# Fitting an antibody to a TfoX N-terminal domain-containing protein

How do you grip a surface made largely of acidic side chains, small alanines and exposed backbone? That is the problem posed by this patch of helices and loops on a TfoX N-terminal domain-containing protein from Micrococcales. Polar groups need partners to replace the water they give up, while the scattered nonpolar groups call for a close fit.

Target sequence: MAYDEVLAHRIREILADEPDLTERAMFGGLGFMLSGHMAAAAGSGGDVMVRVDPADAAEHHASGLVEPMIMRGKEMAGWMEAPADAVATDEALAQVVGWGVAYVRTLPPKVKKPKAR

Starting antibody Fv: VH: DVQLQESGPSLVKPSQTLSLTCSVTGDSITSSDYSWIRKFPGNRLEYMGYVSYSGGSAYNPSLKSRISITRDTSKNQYYLDLNSVTTEDTATYYCANLRKAYWGQGTLVTVSA VL: DIVLTQSPATLSVTPGNSVSLSCRASQSVINTLHWYQQKSHESPRLLIKYASSLQSGIPSRFSGSGSGTDFTLSINSVETEDFGMYFCQQVSNANKTFGGGTKLEIK

Structure prediction before any mutation:
């Protein structure tokens, strides 16, 4: 898999206390999953993709740390990318990853609820 | 291969509206924020504002009452309108994509009676 | 409203010597601070992005450091082509303010 291993380690450290963290290899990166939802991904060039609340995207963009992912001239709602330079410091990386965690925690879990026995 | 080019008048009279166009080639103006910046005769740079990738605008608060930045996505152009100009608005005006580090070559606008 | 204060306003240097230029932000911008060079009759040229990342095509004698509120641009062994204006810019919010600039001139 083609992803920046140092960056992936840094993201694992930020997410170390998340009890439901899993990782999923994907095209061009390593996805960090919380309850079945991707909160962030480590790219091959040191960039970070993050899933954010679409309502917050303009505010996050104004921070200078992320830009929207654009496909065929249209914004992919809720998906943003931080270039490698922007997340070179731990403070900046933690802020970006934190936006993904905060949003994903508002989503319905993808795992079924336990049934009473 | 992104190019930005400013166009518009080089002379504007006090109290008129200064209107400039930035023509963008090699990139879609819906893929990024596009800004206006000006340089005063004393070599001071002032950030003026931007039109966002989504079409919203944000402005330097000192200009907010008289500035408008808009775009036409079908022409891949964005615009600066600065109302009620004075001689203090004499400057070289730049359009720029700050994220990608692309700048126009700048256009000098003189405000004079 | 984030104010960037650059010092000194003018720096006179003999080519071959090294210099440091200061930029101080009125509040933390984390690392979202960029450095530009502008020579007479030219557009601003990005030198350093995100406080310390050297822009492609910029000579390695340029470097940036700092975070939060205190930032430095360093030029090792100044060359004659380096004389001109230098600006810092913060991009942490919508009003992406510039510093007042430092003029680098020949001594």
């Amino acid at each position: 898999m083609a992803y920046d291993e140092v960056l992936a380690h840094r993201i694992r450290e930020i997410l170390a206390d998340e009890p439901d963290l899993t990782e999923r290899a994907m095209f061009g990166g390593l996805g960090f999953m919380l309850s079945g939802h991707m909160a962030a991904a480590a790219g091959s060039g040191g960039d970070v993709m993050v899933r954010v609340d679409p309502a917050d995207a303009a505010e996050h963009h104004a921070s200078g740390l992320v830009e929207p992912m654009i496909m065929r001239g249209k914004e992919m709602a809720g998906w943003m990318e931080a270039p490698a330079d922007a997340v070179a410091t731990d403070e900046a990386l933690a802020q970006v990853v934190g936006w993904g965690v905060a949003y994903v925690r508002t989503l319905p879990p993808k795992v079924k609820k336990p049934k009473a026995r | 291969d992104v190019q930005l080019q400013e166009s518009g008048p080089s002379l504007v009279k006090p109290s008129q509206t200064l209107s400039l166009t930035c023509s963008v080639t090699g990139d879609s103006i819906t893929s990024s924020d596009y800004s206006w910046i000006r340089k005063f005769p004393g070599n001071r740079l002032e950030y003026m504002g931007y039109v966002s990738y989504s079409g919203g605008s944000a402005y330097n608060p000192s200009l907010k009452s008289r500035i408008s930045i808009t775009r036409d996505t079908s022409k891949n152009q964005y615009y600066l309108d600065l109302n009620s100009v004075t001689t203090e608005d004499t400057a070289t005006y730049y359009c720029a994509n700050l994220r990608k580090a692309y700048w126009g070559q700048g256009t000098l606008v003189t405000v004079s009676a | 409203d984030i104010v960037l204060t650059q010092s000194p306003a003018t720096l006179s240097v003999t080519p071959g010597n090294s210099v440091s230029l200061s930029c101080r932000a009125s509040q933390s911008v984390i690392n979202t601070l960029h450095w530009y060079q502008q020579k007479s009759h030219e557009s601003p040229r990005l030198l350093i992005k995100y406080a310390s990342s050297l822009q492609s095509g910029i000579p390695s004698r340029f470097s940036g450091s700092g975070s939060g509120t205190d930032f430095t641009l360093s030029i090792n062994s100044v060359e004659t082509e380096d004389f001109g204006m230098y600006f810092c810019q913060q991009v942490s919010n919508a009003n992406k303010t510039f510093g007042g600039g430092t003029k680098l001139e020949i001594k």

Nothing here is measured: all structures and binding effects are computed predictions. Antibody residues are marked heavy or light, and all others belong to the target. Numbering runs sequentially along each chain.

At the start, heavy Asp33 hydrogen-bonds to His61, heavy Tyr53 lies against His61, Pro68 and Glu75, and heavy Arg99 forms a salt bridge with Glu67. Light Lys49 pairs with Asp85, while light Asn31, light Tyr50 and light Asn93 hydrogen-bond to target backbone. A script makes each candidate from the running best.

## Candidate 1: serine in place of heavy Asp33, methionine in place of heavy Leu98, histidine in place of light Asn31, arginine in place of light Lys96

Problem: How does predicted affinity change?

Solution: It falls sharply, and the starting design stays. Heavy Asp33 bonds to His61 and light Asn31 to the Ala86 backbone, while the other two positions make little or no contact. Serine may be too short to reach His61, but the candidate has no reliable pose, and no substitution can be singled out.

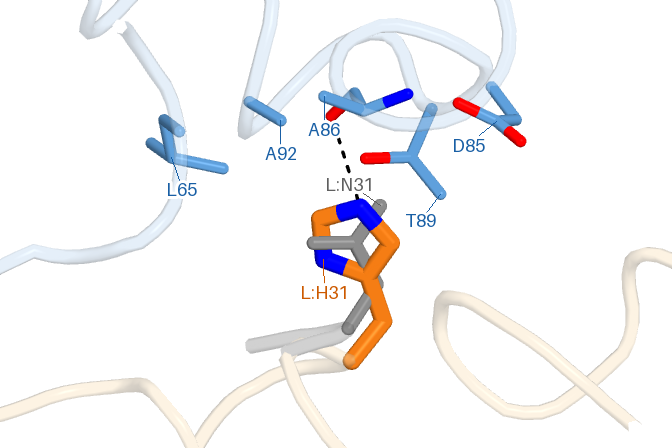
Histidine (orange) in place of light Asn31 (gray), with target residues including Asp85, Ala86 and Thr89 in blue. These views use one predicted model apiece and draw its polar contacts as dashes; only those that persist from model to model count as bonds in the text.

## Candidate 2: leucine in place of both heavy Tyr53 and light Tyr50

Problem: Does this pair loosen the antibody's predicted hold?

Solution: Yes, the predicted hold is far weaker, and the pair is dropped. Heavy Tyr53 hydrogen-bonds to Glu75, and light Tyr50 bonds to the Gly64 backbone while covering Pro83, Asp85 and Ala86. Leucine has neither the flat ring nor the hydroxyl, which may be why no convincing complex emerges.

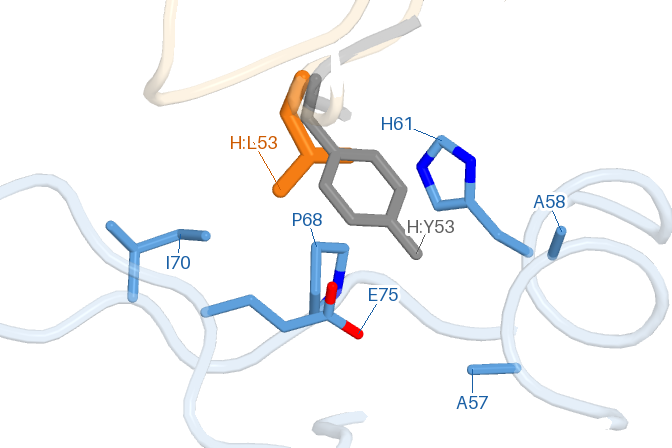
Leucine in place of heavy Tyr53, overlaid on the earlier pose beside target His61, Pro68 and Glu75.

## Candidate 3: histidine in place of light Thr32

Problem: Does this variant enhance predicted binding?

Solution: No, predicted binding drops steeply, so threonine stays. Light Thr32 nestles against Gly64 and Leu65, whereas the histidine variant cannot be placed with confidence. This lone substitution suggests that a bulky ring fits poorly so near the target's backbone.

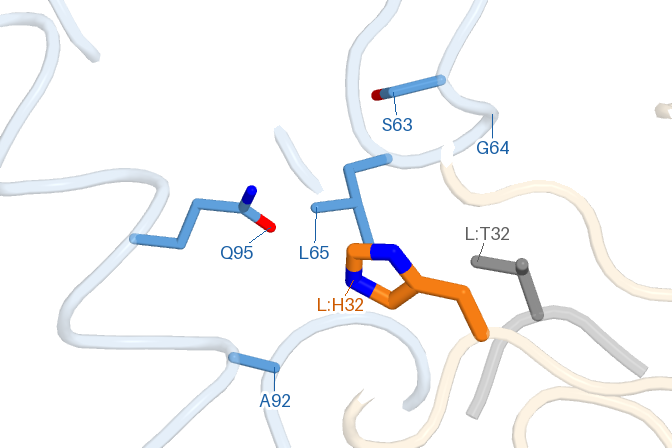
Histidine in place of light Thr32, near target Ser63, Gly64 and Leu65.

## Candidate 4: leucine in place of light Thr32, isoleucine in place of light Val91

Problem: What happens to predicted affinity?

Solution: It falls a long way, and neither substitution is kept. Leucine retains threonine's contact with Leu65 but loses Gly64, while isoleucine, like valine, only grazes Ala62 through Gly64. Light Ser53 also loses its hydrogen bond to Asp85, so the added bulk may nudge the light chain out of position.

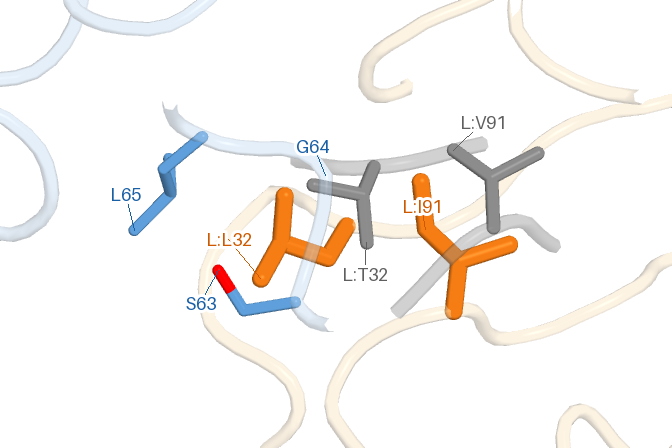
Leucine in place of light Thr32 and isoleucine in place of light Val91, with target Ser63, Gly64 and Leu65.

## Candidate 5: glutamate in place of heavy Asp33, threonine in place of both light Ile30 and light Ser92, valine in place of light Thr32

Problem: Is the modelled grip reduced?

Solution: Yes, the modelled grip weakens greatly, and the running best stands. Light Ile30 ordinarily rests on Glu91 and Ala92, and light Ser92 skims Ala62 and Ser63. The candidate also lengthens the acid facing His61 and removes a hydroxyl beside Gly64. With no trustworthy pose, the cause remains open.

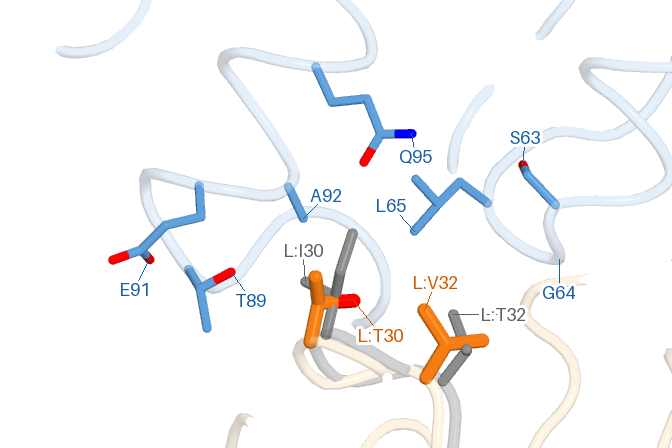
Valine in place of light Thr32 and threonine in place of light Ile30, with target Gly64, Leu65, Glu91 and Ala92.

## Candidate 6: glutamine in place of heavy Ser31, phenylalanine in place of heavy Tyr53, isoleucine in place of light Tyr50, threonine in place of light Ser53

Problem: Does this combination improve computed binding?

Solution: No, computed binding is much worse, and the set is discarded. Heavy Ser31 has only a glancing contact with Ile70 to lose, but replacing the tyrosines removes hydrogen-bond partners for Glu75 and Gly64. That is a plausible cost, although the new arrangement is too uncertain to inspect.

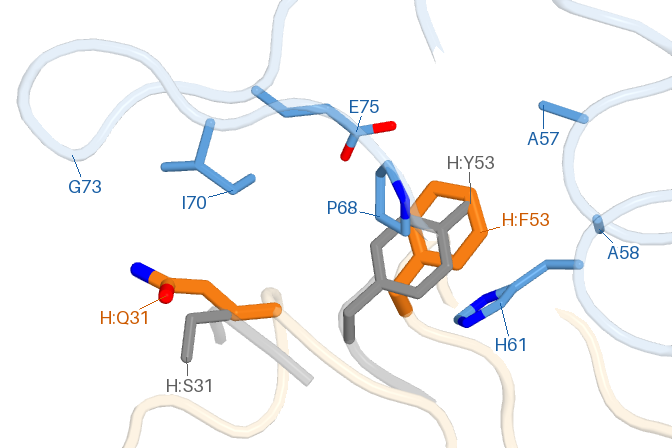
Phenylalanine in place of heavy Tyr53 and glutamine in place of heavy Ser31, with target His61, Pro68, Ile70 and Glu75.

## Candidate 7: threonine in place of heavy Tyr53, glutamine in place of light Ser92

Problem: Which way does predicted affinity move?

Solution: It plunges, leaving the running best unchanged. No dependable pose appears. Threonine probably cannot span His61, Pro68 and Glu75 as tyrosine does, and glutamine may crowd Ala62 and Ser63, which serine only brushes.

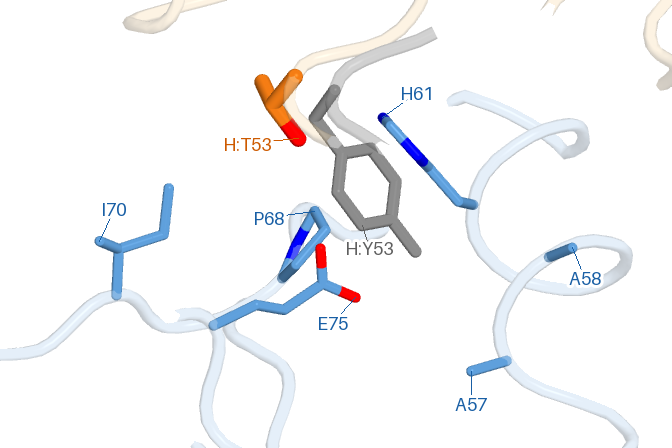
Threonine in place of heavy Tyr53, with target His61, Pro68 and Glu75.

## Candidate 8: phenylalanine in place of light Ile30, arginine in place of light Lys49, threonine in place of light Ser53, valine in place of light Ala94

Problem: Should we expect a looser hold?

Solution: Yes, a far looser hold is predicted, and nothing carries forward. Phenylalanine keeps isoleucine's contact with Glu91 but trades Ala92 for Gln95. Arginine preserves the salt bridge to Asp85, while threonine touches that aspartate without serine's hydrogen bond. Valine, like alanine, hardly reaches Ala62. The lost bond or the shifted packing could be responsible.

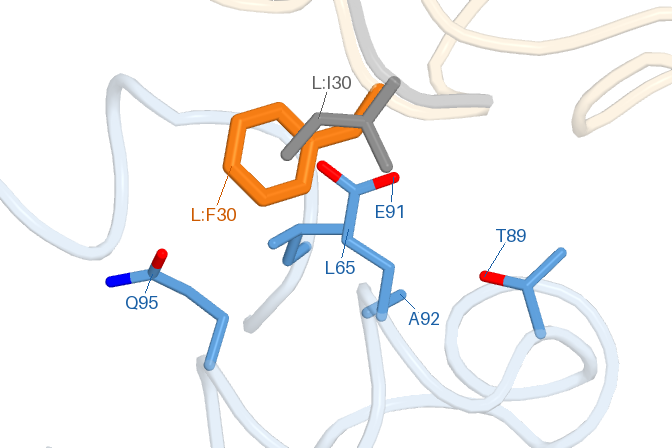
Phenylalanine in place of light Ile30, with target Glu91, Ala92 and Gln95.

## Candidate 9: methionine in place of light Ile30, leucine in place of light Tyr50, threonine in place of both light Ser53 and light Asn93

Problem: Does this variant strengthen predicted binding?

Solution: No, predicted binding suffers heavily, and the variant is set aside. The original residues pack against Glu91 and Ala92 and hydrogen-bond to Gly64, Asp85 and Ala62. Leucine cannot reproduce tyrosine's side-chain bond, but without a credible complex the fate of the other contacts is unknown.

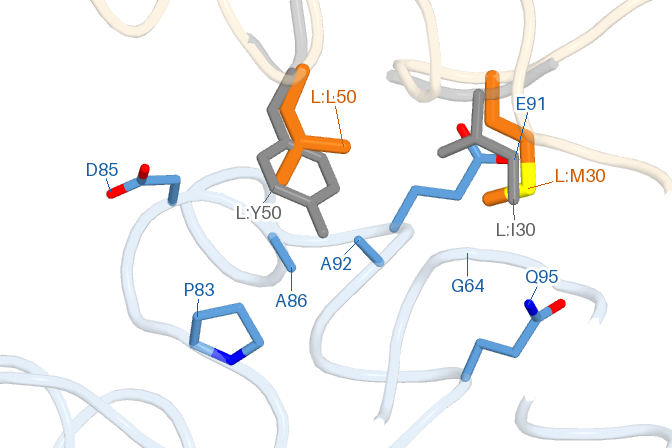
Leucine in place of light Tyr50 and methionine in place of light Ile30, overlaid on the earlier pose with target Gly64, Asp85, Glu91 and Ala92.

## Candidate 10: serine in place of heavy Asp33, leucine in place of light Thr32

Problem: How does predicted affinity respond?

Solution: It falls sharply, so the starting design remains the running best. The pair removes a carboxylate beside His61 and puts a larger, purely nonpolar group beside Gly64 and Leu65. Either might hurt, and the pose is too doubtful to tell.

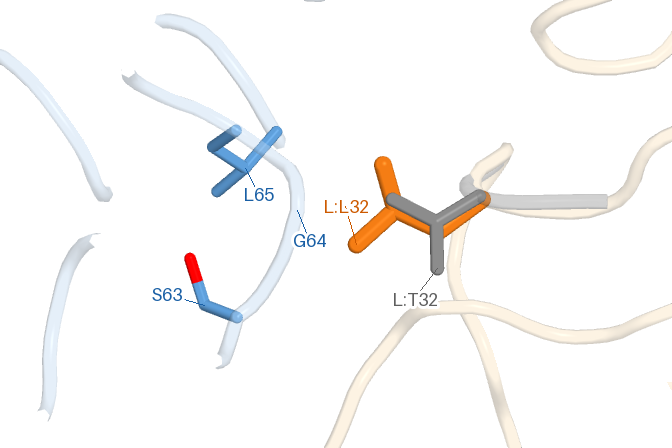
Leucine in place of light Thr32, with target Ser63, Gly64 and Leu65.

## Candidate 11: leucine in place of heavy Ser31

Problem: Does this substitution weaken the predicted hold?

Solution: No, the predicted hold becomes firmer, making this the running best. Where serine scarcely reaches Ile70, leucine packs against it. Shielding these greasy side chains from water probably explains the gain, which comes even though heavy Asp33 stops packing against His61.

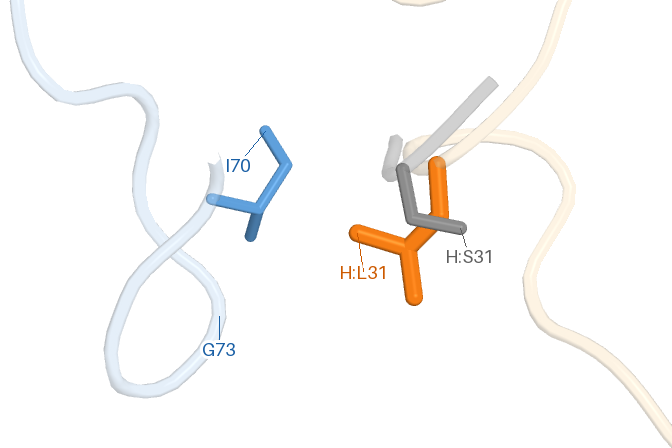
Leucine in place of heavy Ser31, with target Ile70 and Gly73.

## Candidate 12: tryptophan in place of heavy Leu31, histidine in place of light Asn31

Problem: Do these rings enhance modelled binding?

Solution: No, modelled binding is far weaker, and candidate 11 stays. Tryptophan keeps Ile70 and adds Gly73, histidine preserves the Ala86 backbone bond, and heavy Asp33 regains its packing against His61. However, heavy Arg99 loses its bond to the Val66 backbone, light Ile30 leaves Ala92, and light Thr32 leaves Gly64. Accommodating the rings may shift the wider interface.

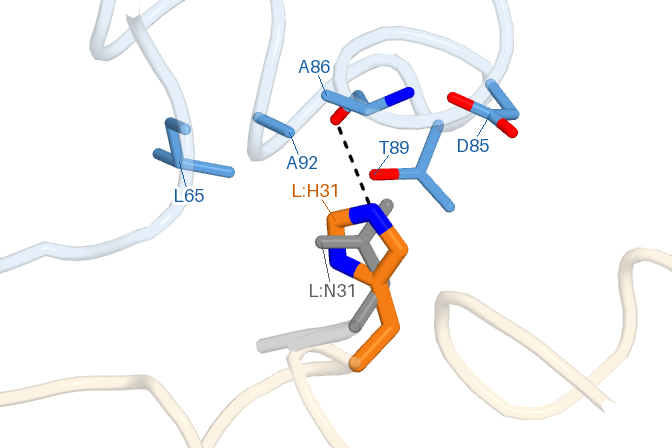
Histidine in place of light Asn31, with target Leu65, Ala86 and Thr89.

## Candidate 13: serine in place of heavy Gly56, histidine in place of light Ser28

Problem: What does this pair do to predicted affinity?

Solution: Predicted affinity rises, and both substitutions join the running best. Light Ser28 only brushes Glu91, but the longer histidine lies against it and forms a hydrogen bond. Heavy position 56 has no steady target contact before or after. Histidine is therefore the likelier contributor, though it is not tested alone.

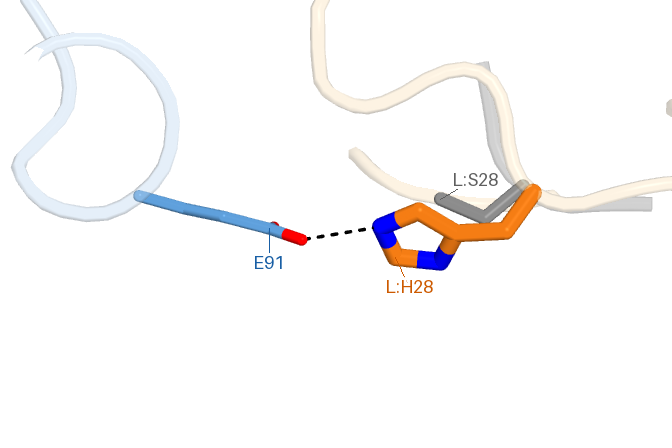
Histidine in place of light Ser28, with target Glu91.

## Candidate 14: leucine in place of light Ser92

Problem: Does leucine reduce the computed grip?

Solution: Yes, the computed grip is much reduced, so serine stays. Either residue only grazes Ala62 and Ser63. Elsewhere, light Asn93 loses its backbone-to-backbone bond with Ala62, and light Thr32 leaves Gly64. New bonds from heavy Arg99 to the His61 backbone and light Lys96 to the Ala62 backbone apparently do not compensate. The bulkier residue may displace its own loop.

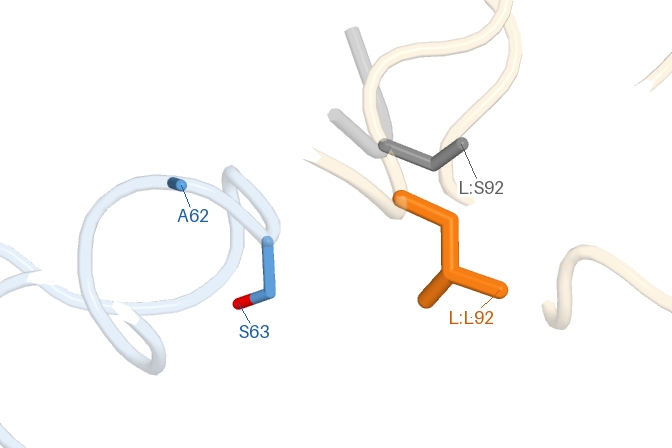
Leucine in place of light Ser92, with target Ala62 and Ser63.

## Candidate 15: phenylalanine in place of heavy Leu31, tryptophan in place of heavy Tyr34, histidine in place of light Asn31, glycine in place of light Val91

Problem: Does this combination enhance predicted binding?

Solution: Yes, predicted binding improves, and all four enter the running best. Phenylalanine extends leucine's Ile70 contact to Gly73. Histidine keeps the Ala86 backbone bond and adds packing against Ala86 and Thr89. Heavy position 34 still has no steady target contact, and glycine, like valine, only skims Ala62 through Gly64. Light Lys96 gains a bond to the Ala62 backbone, while light Thr32 loses Gly64 and Leu65.

The same histidine appears in the losing candidates 1 and 12, so its value may depend on its companions. Perhaps glycine gives the light chain room to settle, but no substitution can claim the credit alone.

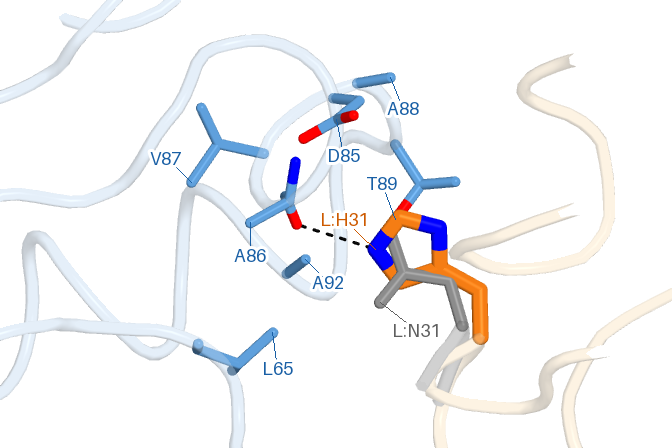
Histidine in place of light Asn31, with target Asp85, Ala86, Thr89 and Ala92.

## Candidate 16: arginine in place of light Tyr50

Problem: How does arginine change predicted affinity?

Solution: Predicted affinity falls steeply, and tyrosine stays. Arginine keeps the Gly64 backbone bond and the packing against Asp85 and Ala86, and adds a salt bridge to Asp85. Light His31 gains a bond to that aspartate's backbone, while light Lys49 stops packing against the residue. These contacts do not readily explain so large a loss, though neighbouring positive charges may be competing for one acid.

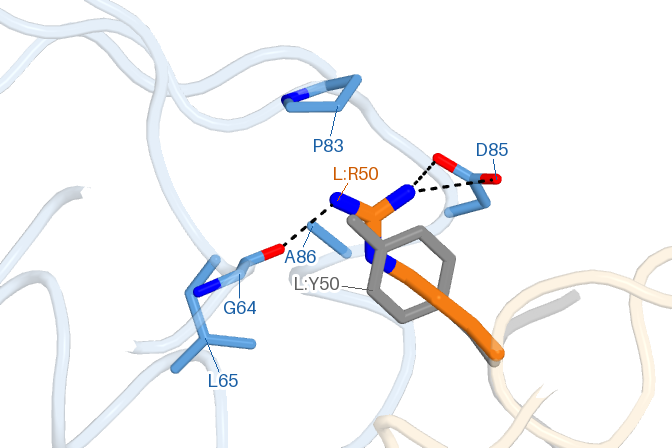
Arginine in place of light Tyr50, with target Gly64, Asp85 and Ala86.

## What this target wants

Candidate 15 is the overall best, with a confidently modelled interface and far better predicted binding than the start. It carries the new residues heavy Phe31, heavy Trp34, heavy Ser56, light His28, light His31 and light Gly91.

Final sequence: VH: DVQLQESGPSLVKPSQTLSLTCSVTGDSITFSDWSWIRKFPGNRLEYMGYVSYSGSSAYNPSLKSRISITRDTSKNQYYLDLNSVTTEDTATYYCANLRKAYWGQGTLVTVSA VL: DIVLTQSPATLSVTPGNSVSLSCRASQHVIHTLHWYQQKSHESPRLLIKYASSLQSGIPSRFSGSGSGTDFTLSINSVETEDFGMYFCQQGSNANKTFGGGTKLEIK

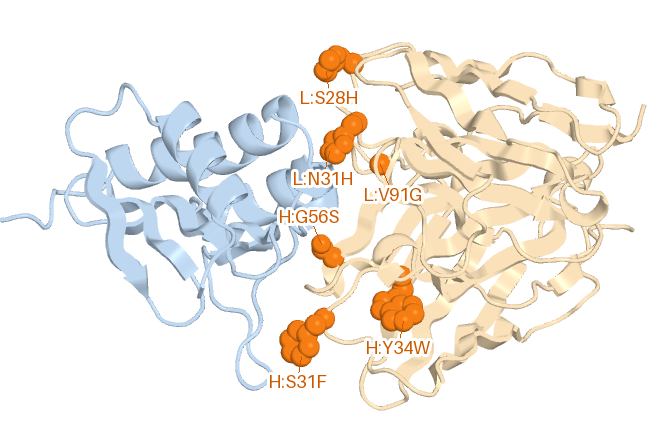
The final complex, with the target pale blue, the antibody pale orange and side chains that differ from the start as orange spheres.

The predictions favor a hydrophobic side chain at heavy position 31 to cover Ile70. Leucine helps by itself, and phenylalanine works in combination. They also favor partners for the target's acids: heavy Arg99 for Glu67, light Lys49 for Asp85 and light His28 for Glu91, with light Ile30 packed alongside.

Around His61, the favored design keeps the hydrogen bond from heavy Asp33 and the ring of heavy Tyr53. It meets exposed target backbone with hydrogen bonds from heavy Arg99, light His31, light Tyr50, light Asn93 and light Lys96.

The predictions argue against arginine at light position 50 and extra bulk at light positions 32 and 92. Every candidate that replaces heavy Asp33, heavy Tyr53, light Ile30 or light Ser53 also fares badly, though always alongside other substitutions. Overall, they favor extending contacts where side chains fall short of Ile70 and Glu91, while keeping the contacting tyrosines and leaving small residues beside the stretch from Ala62 to Leu65.